The target is an arrestin C-terminal-like domain-containing protein from Rotaria magnacalcarata.

Target sequence: MRPRLCRRNIEKTFVIPVQNSLRIAADRQVQDQKENQNIVSLRGYLENNVVVTGTTFTLHFEVDNPNGSTINKISTYLVQNRQFAASPKEQFIINEHKIKDPQRLQKNQVKDKIDFILPTTLPATCSYHPPSWLPVQDIDIDYYVLIQLHMNRSIEDIVLELPVIVTAVTEPTIDIPPSYESIFSTTQ

Starting nanobody, numbered sequentially along the chain: QVQLQESGGGLVQAGGSLRLSCAASGRTSRIRIMGWFRQAPGKEREFVAAIYWILGTTYDADSVKGRFAISRDNAKNTVYLQMNSLKPEDTAVYYCAAKRGTSGARNLDEYDYWGQGTQVTVSS

Predicted structure:
Amino acid sequence: MRPRLCRRNIEKTFVIPVQNSLRIAADRQVQDQKENQNIVSLRGYLENNVVVTGTTFTLHFEVDNPNGSTINKISTYLVQNRQFAASPKEQFIINEHKIKDPQRLQKNQVKDKIDFILPTTLPATCSYHPPSWLPVQDIDIDYYVLIQLHMNRSIEDIVLELPVIVTAVTEPTIDIPPSYESIFSTTQ
Amino acid sequence: QVQLQESGGGLVQAGGSLRLSCAASGRTSRIRIMGWFRQAPGKEREFVAAIYWILGTTYDADSVKGRFAISRDNAKNTVYLQMNSLKPEDTAVYYCAAKRGTSGARNLDEYDYWGQGTQVTVSS
Repeated sequence: MRPRLCRRNIEKTFVIPVQNSLRIAADRQVQDQKENQNIVSLRGYLENNVVVTGTTFTLHFEVDNPNGSTINKISTYLVQNRQFAASPKEQFIINEHKIKDPQRLQKNQVKDKIDFILPTTLPATCSYHPPSWLPVQDIDIDYYVLIQLHMNRSIEDIVLELPVIVTAVTEPTIDIPPSYESIFSTTQ
Repeated sequence: QVQLQESGGGLVQAGGSLRLSCAASGRTSRIRIMGWFRQAPGKEREFVAAIYWILGTTYDADSVKGRFAISRDNAKNTVYLQMNSLKPEDTAVYYCAAKRGTSGARNLDEYDYWGQGTQVTVSS
């Protein structure tokens, strides 16, 4: 069943201003890396974590497995979290992908990319907490991708999370700064 | 900003069963892992079980493997600990805990929120 929230929230709750610095020009690269006790490491990245509903974005990941530990499966997920007022949080898997070439799982390195398609009905990322005297309730809607390496049962899985910002704004006409090199220089 | 409330503790005979519950409330949208720890009198708090909320993956301490099972109810923001084949050494205060990060499920120092605990007593 499709989440009911997407239809209702698009119509009723989207007076949320996300205007204050939308820079789609892609200084929004995000990455992370994790390693387990068996020296299996997982690195993931998004070239741009600000994404528009109805479009596709790409998750890149690399697995280094120099000791040949068994990896049973690689799963990737796009997850939506939402919580309204004091209600219990709701979490939904919007997209889910499994590794498509299992023979590669036994190699010392696995590199792959996964395309995620965002339905046009997804609510935008939102964190809105008005003063208590307003008749509007708190809204939290956020997104992230997960990468899960399914290890043997005695070895903890590696789970890596990258944040995703979803917007419904399809065409900002503002500046696009070309600044990957400056970001790379500051992280050395 | 997150509150955890345990329930379901009590006195039970060895070999019996109990089910603990932990309800999470407040701003819970960023919670990734919930778990159970326990502390016997005079001992340090130790890991019992944890669940990765969205993924459903579970982790158990060796001392409870096969006897205890952690589960969740997404609609209620609640985790459960089903405890079967209880032994006197399972006697402890059981604590619910929650964390925002995606790793270190067994590491109590990495948990951000804690409940007040519920007593479980297993008599011979």

Nothing was measured in the lab, so all structures and mutation effects are computed predictions.

## Round 1: Ile31Leu and Tyr59Arg

The nanobody with Ile31Leu in CDR1 and Tyr59Arg in CDR2 ranked far lower than the starting design, which remained the parent. Ile31 had only grazed the target's Lys89 and Gln91, while Tyr59 had rested against its Glu156. Arginine might have suited that acidic neighbour, but the mutant could not be placed reliably on the target, leaving the cause unclear.

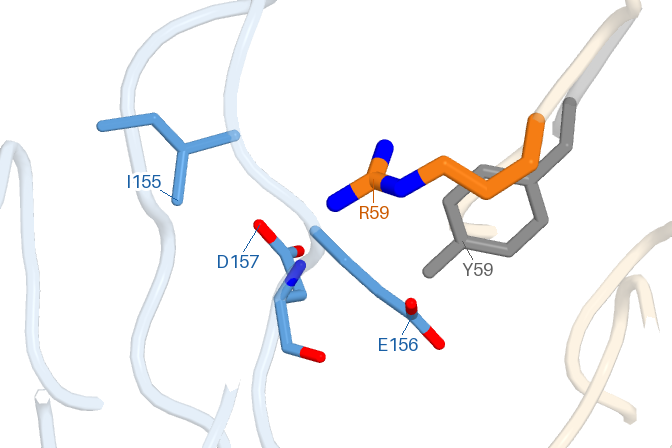
Tyr59Arg near the target's Ile155, Glu156 and Asp157, with the old side chain gray, the new one orange and target residues blue. Here and below, any dashes link polar atoms that lie close in one sampled model; the text follows the consensus of the predictions, so the two can differ.

## Round 2: Ser29Asp and Arg32Lys

The CDR1 mutations Ser29Asp and Arg32Lys were predicted to destabilize the complex severely and were discarded. Ser29 had made backbone hydrogen bonds to the target's Asn81 and Gln83, and Arg32 had lain against Tyr144 while forming a salt bridge with Glu161. No dependable binding mode emerged. Aspartate may have been repelled by nearby target acids, or lysine may have been a poor substitute for arginine's flat guanidinium group.

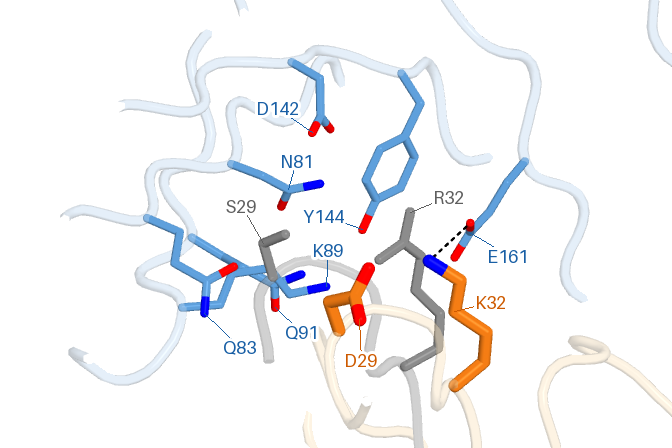
Ser29Asp and Arg32Lys with the target's Asn81, Gln83, Asp142, Tyr144 and Glu161.

## Round 3: Tyr52Phe and Leu55Arg

With Tyr52Phe and Leu55Arg in CDR2, the modelled interface deteriorated sharply, and the parent stayed. Phe52 kept tyrosine's contact with the target's Val159 and added Leu146. Leu55 had sat on the target's Tyr77, Leu146 and Val159, whereas Arg55 left the latter two for Ile93 and a salt bridge with Glu96. The ion pair may not have repaid the lost hydrophobic packing, though removing the Tyr52 hydroxyl could also have mattered.

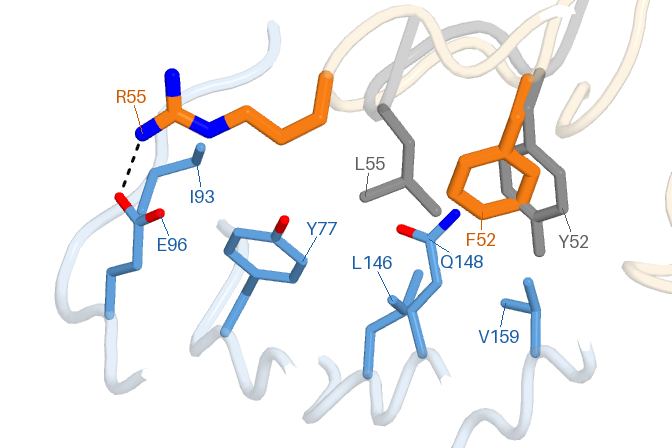
Leu55Arg and Tyr52Phe with the target's Tyr77, Ile93, Glu96, Leu146 and Val159.

## Round 4: Ser29His and Leu55Ile

Ser29His and Leu55Ile brought a predicted gain, and this design became the parent. His29 preserved the backbone bonds to the target's Asn81 and Gln83, added a side-chain hydrogen bond to Gln83 and reached Asp140. Ile55 stayed on the target's Tyr77 and Val159, exchanging Leu146 for Gln148. Either histidine's longer reach or the fit of the branched isoleucine could have been responsible.

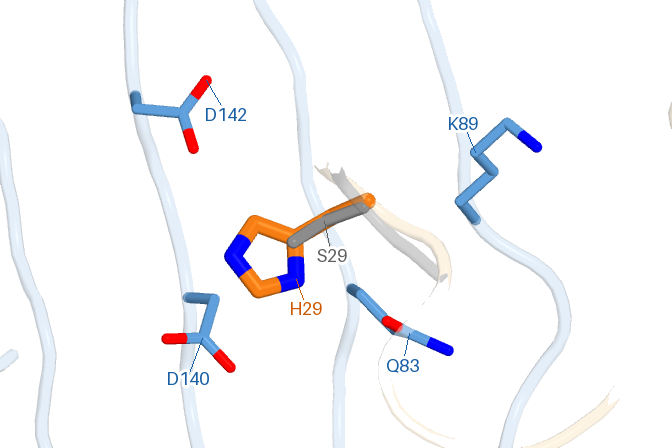
Ser29His with the target's Gln83, Lys89, Asp140 and Asp142.

## Round 5: His29Ser and Tyr52His

The predicted effect of His29Ser with Tyr52His was strongly negative, so neither was kept. Serine gave up the side-chain bond to the target's Gln83 and the contact with Asp140. His52 only brushed the target's Leu146 and Val159, where tyrosine had packed against Val159, and the binder's Trp53 lost its hydrogen bond to Gln91. A smaller, more polar ring plausibly covered this hydrophobic spot less well.

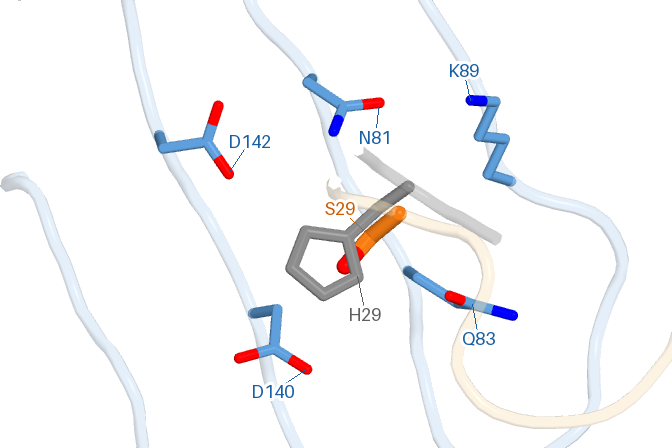
His29Ser with the target's Asn81, Gln83, Asp140 and Asp142.

## Round 6: Arg27Ile and Gly104Arg

Combining Arg27Ile in CDR1 with Gly104Arg in CDR3 gave a lower-ranking design, which was set aside. Arg27 had leaned on the target's His129 and formed salt bridges with Asp138 and Asp140. Isoleucine lost these and merely skimmed Gln83 and Ala85. Arg104, like glycine, hardly met the target's Glu156, so the loss more likely came from removing a positive charge beside the acidic patch.

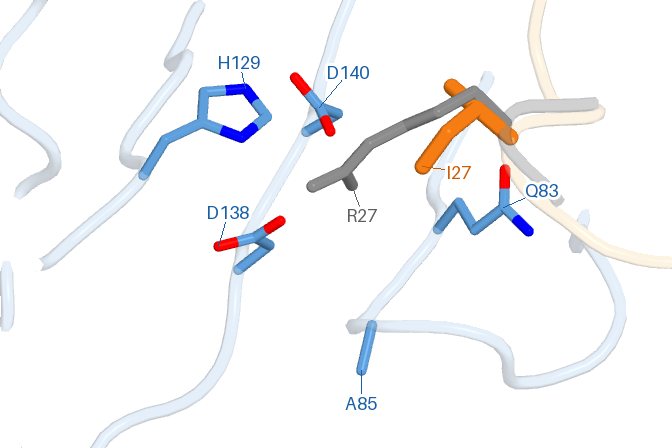
Arg27Ile with the target's Gln83, Ala85, His129, Asp138 and Asp140.

## Round 7: Ile54Val and Gly101Ser

The modelled interface improved with Ile54Val in CDR2 and Gly101Ser in CDR3, and both were carried forward. Valine packed against the same target residues as isoleucine: Val79, Gln91 and Ile93. Position 101 had no consistent target contact before or after. The binder's Tyr59 picked up a hydrogen bond to the target's Asp157, but contacts at the mutated sites did not explain the gain.

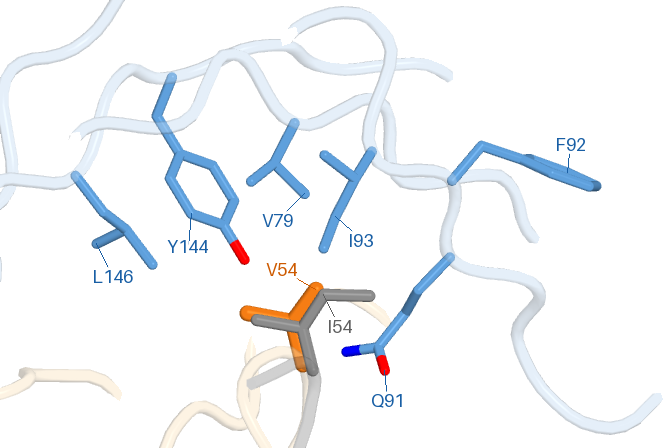
Ile54Val with the target's Val79, Gln91, Ile93, Tyr144 and Leu146.

## Round 8: Trp53Asp and Ser103Gly

Trp53Asp in CDR2 and Ser103Gly in CDR3 were predicted to stabilize the complex, giving a new parent. Tryptophan had lain against the target's Lys89 and Gln91, whereas aspartate formed a salt bridge with the first and a hydrogen bond with the second. The backbones of binder Thr28 and Ile31 also bonded to Lys89, and framework Arg72 to Gln91, although some contacts of binder Tyr59 and Asn77 were lost.

Gly103 largely gave up serine's packing on the target's Lys34. Charge pairing with Lys89 seemed the likelier source of the gain, but the mutations were not tested separately.

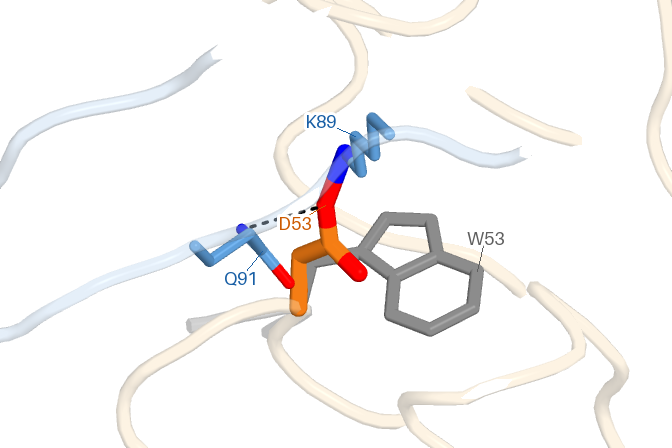
Trp53Asp with the target's Lys89 and Gln91.

## Round 9: His29Ser and Val54Ile

The reversions His29Ser and Val54Ile left the ranking essentially unchanged, and the parent was retained. Serine lost histidine's packing on the target's Asp140 and its hydrogen bond to Asp142, but kept the backbone bonds to Asn81 and Gln83. Ile54 touched the same target residues as valine. Unless the effects cancelled, neither His29 nor Val54 was essential in this background.

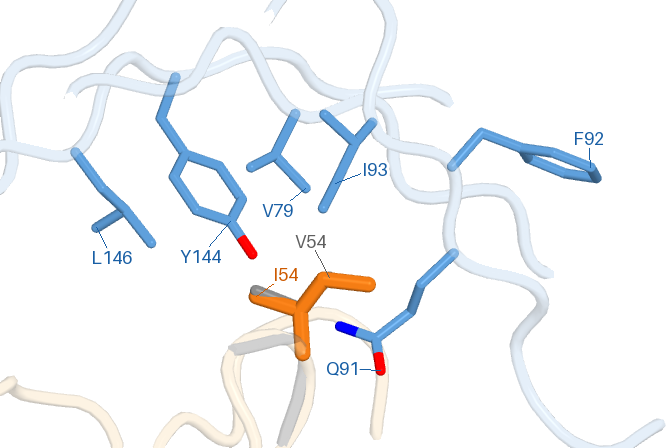
Val54Ile with the target's Val79, Gln91, Ile93, Tyr144 and Leu146.

## Round 10: Tyr52Arg and Ile55Val

A predicted loss followed Tyr52Arg and Ile55Val, and both were dropped. Arg52 stayed against the target's Val159 and added a salt bridge with Glu156. Val55 retained Tyr77 but no longer reached the target's Gln148 or Val159, and the binder's Thr28, Tyr59 and Arg72 lost hydrogen bonds. Valine may have been too short, or arginine an inadequate replacement for the aromatic ring.

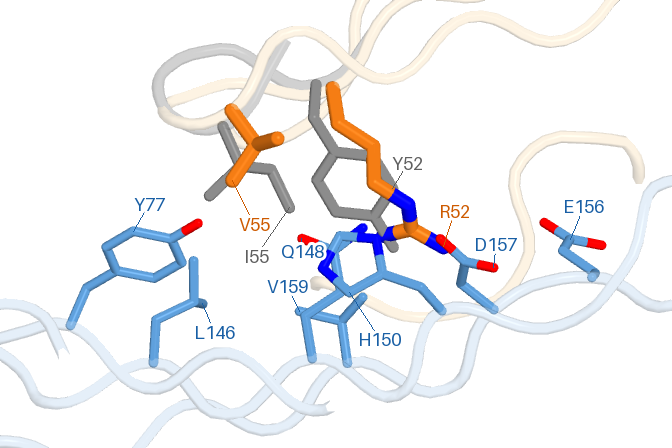
Ile55Val and Tyr52Arg with the target's Tyr77, Gln148, Glu156 and Val159.

## Round 11: Val54Asn and Ile55Leu

Val54Asn with Ile55Leu ranked far below the parent and was not adopted. Asn54 hydrogen-bonded to the target's Tyr144 and still touched Gln91, but abandoned Val79 and Ile93. Leu55 returned to its original target partners, Tyr77, Leu146 and Val159. Since leucine had been accommodated in the starting design, a polar amide in the hydrophobic site at 54 was the more probable problem.

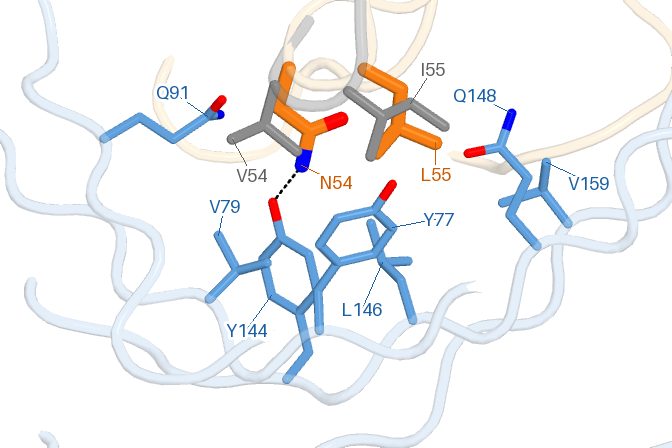
Val54Asn and Ile55Leu with the target's Tyr77, Val79, Gln91, Tyr144, Leu146 and Val159.

## Round 12: Arg27Tyr and Gly104Leu

For Arg27Tyr and Gly104Leu the predicted effect was negative, so the parent stood. Tyr27 packed on the target's His129 and Asp140, trading arginine's hydrogen bond with His129 for one with Asp140. Leu104 rested on the target's Glu156 without glycine's backbone bond to it, and binder Thr102 lost its hydrogen bonds to Lys34. Either the missing positive charge or a disturbed CDR3 could have accounted for the loss.

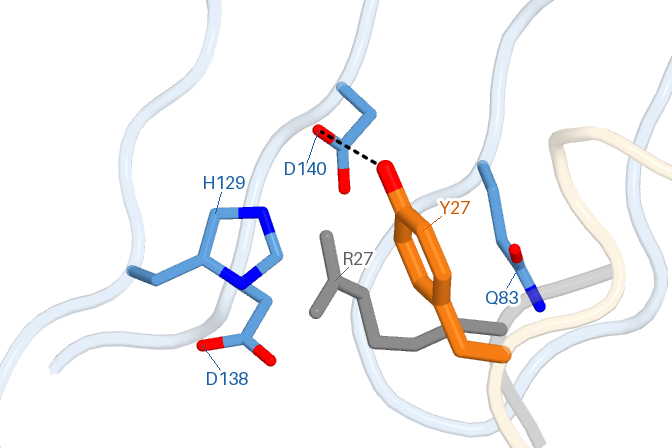
Arg27Tyr with the target's Gln83, His129, Asp138 and Asp140.

## Round 13: Arg32Val and Tyr52Asn

Arg32Val and Tyr52Asn produced a large predicted loss and were rejected. Arg32 had packed on the target's Tyr144 and Glu161 and paired with the latter's charge, while Tyr52 had covered Val159. The mutant had no trustworthy modelled position on the target. Both replacements were much smaller and probably could not span these contacts, but their individual effects were unresolved.

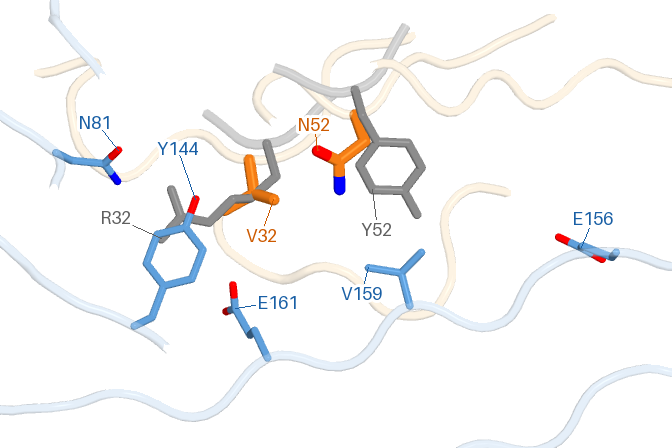
Arg32Val and Tyr52Asn with the target's Tyr144, Glu156, Val159 and Glu161.

## Round 14: Gly26Ser and Tyr52His

The modelled interface deteriorated greatly with Gly26Ser and Tyr52His, leaving the parent in place. Ser26 in CDR1 kept glycine's backbone bond to the target's Gln83. His52 again made only glancing contact with the target's Leu146 and Val159, and the binder's Tyr59 and Thr102 lost hydrogen bonds to Asp157 and Lys34, respectively. Together with round 5, this pointed to His52 as the likely common cause.

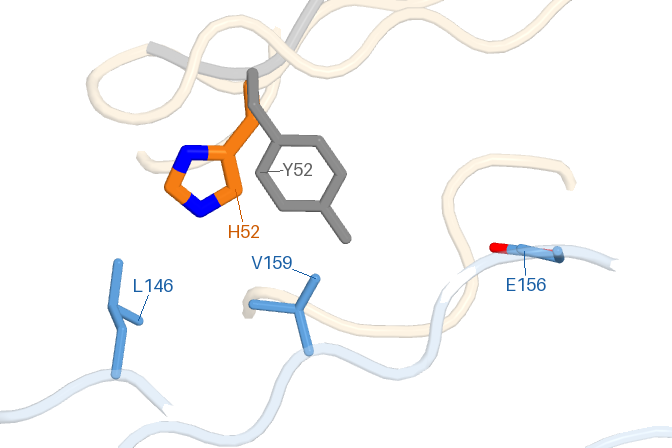
Tyr52His with the target's Leu146, Glu156 and Val159.

## Round 15: His29Leu and Gly104Arg

His29Leu and Gly104Arg made no appreciable difference to the ranking and were not carried forward. Leu29 lost the hydrogen bond to the target's Asp142 but kept the backbone bonds and packed broadly along Asn81, Arg82, Gln83, Asp140 and Asp142. Arg104 preserved the backbone bond to the target's Glu156. Its apparent tolerance here supported Arg27Ile as the costly mutation in round 6.

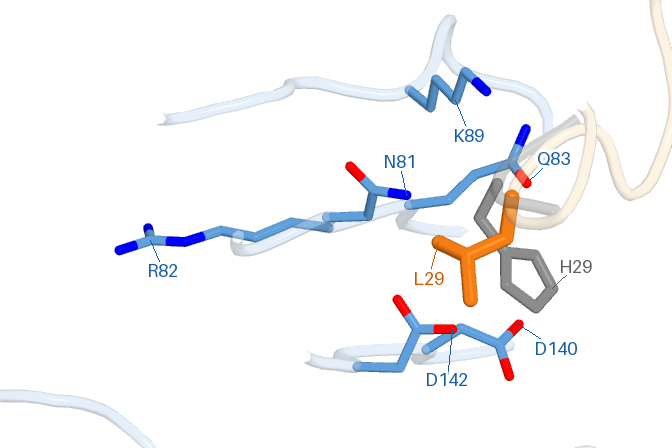
His29Leu with the target's Asn81, Arg82, Gln83, Asp140 and Asp142.

## Round 16: Ile31Thr and Ile55Arg

Ile31Thr and Ile55Arg were predicted to destabilize the complex greatly, and neither was retained. Thr31 maintained the backbone bond to the target's Lys89. Arg55 kept Tyr77 but left the target's Gln148 and Val159 for Ile93 and a salt bridge with Glu96. The resemblance to round 3 suggested that this position needed hydrophobic packing more than an ion pair.

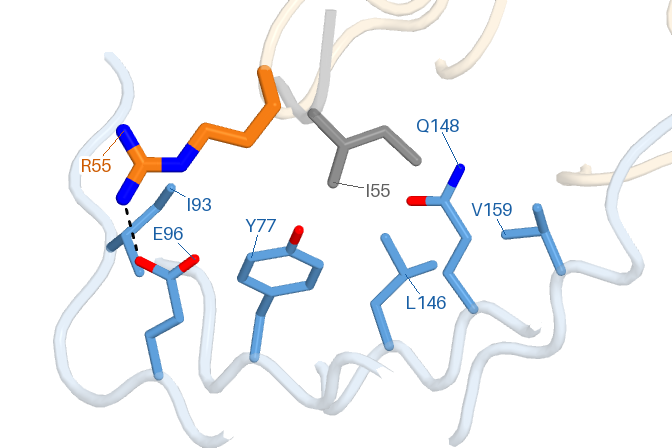
Ile55Arg with the target's Tyr77, Ile93, Glu96, Gln148 and Val159.

## Final design and target preferences

The best design came from round 8 and carried Ser29His, Trp53Asp, Ile54Val, Leu55Ile, Gly101Ser and Ser103Gly. It ranked far higher than the start, with a confidently predicted interface.

Final sequence: QVQLQESGGGLVQAGGSLRLSCAASGRTHRIRIMGWFRQAPGKEREFVAAIYDVIGTTYDADSVKGRFAISRDNAKNTVYLQMNSLKPEDTAVYYCAAKRSTGGARNLDEYDYWGQGTQVTVSS

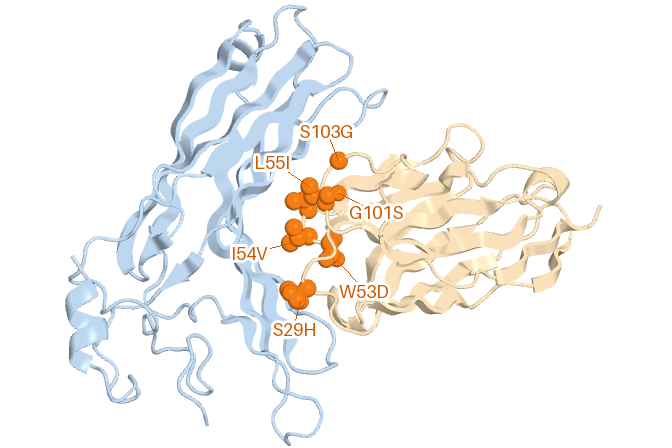
The final complex, with the target pale blue, the binder pale orange and side chains differing from the start as orange spheres.

Because mutations came in pairs, single-position preferences remained inferences. The predictions favored a hydrophobic CDR2 on the target's strands: tyrosine at binder position 52 against Val159, valine or isoleucine at 54 against Val79 and Ile93, and isoleucine at 55 against Tyr77, Gln148 and Val159.

Around that core, they favored complementary charges, with binder Asp53 facing the target's Lys89, Arg32 facing Glu161, and Arg27 beside His129 and the nearby aspartates. Backbone hydrogen bonds from CDR1 held the target's Asn81, Gln83 and Lys89, and binder position 29 accepted histidine, serine or leucine. In CDR3, Thr102 bonded to the target's Lys34 and Val159.

The predictions argued against replacing binder Tyr52, Arg27 or Arg32, and against asparagine at 54, arginine or valine at 55 and, less clearly, aspartate at 29. New salt bridges or hydrogen bonds brought no predicted gain in designs that gave up hydrophobic packing at 54 or 55.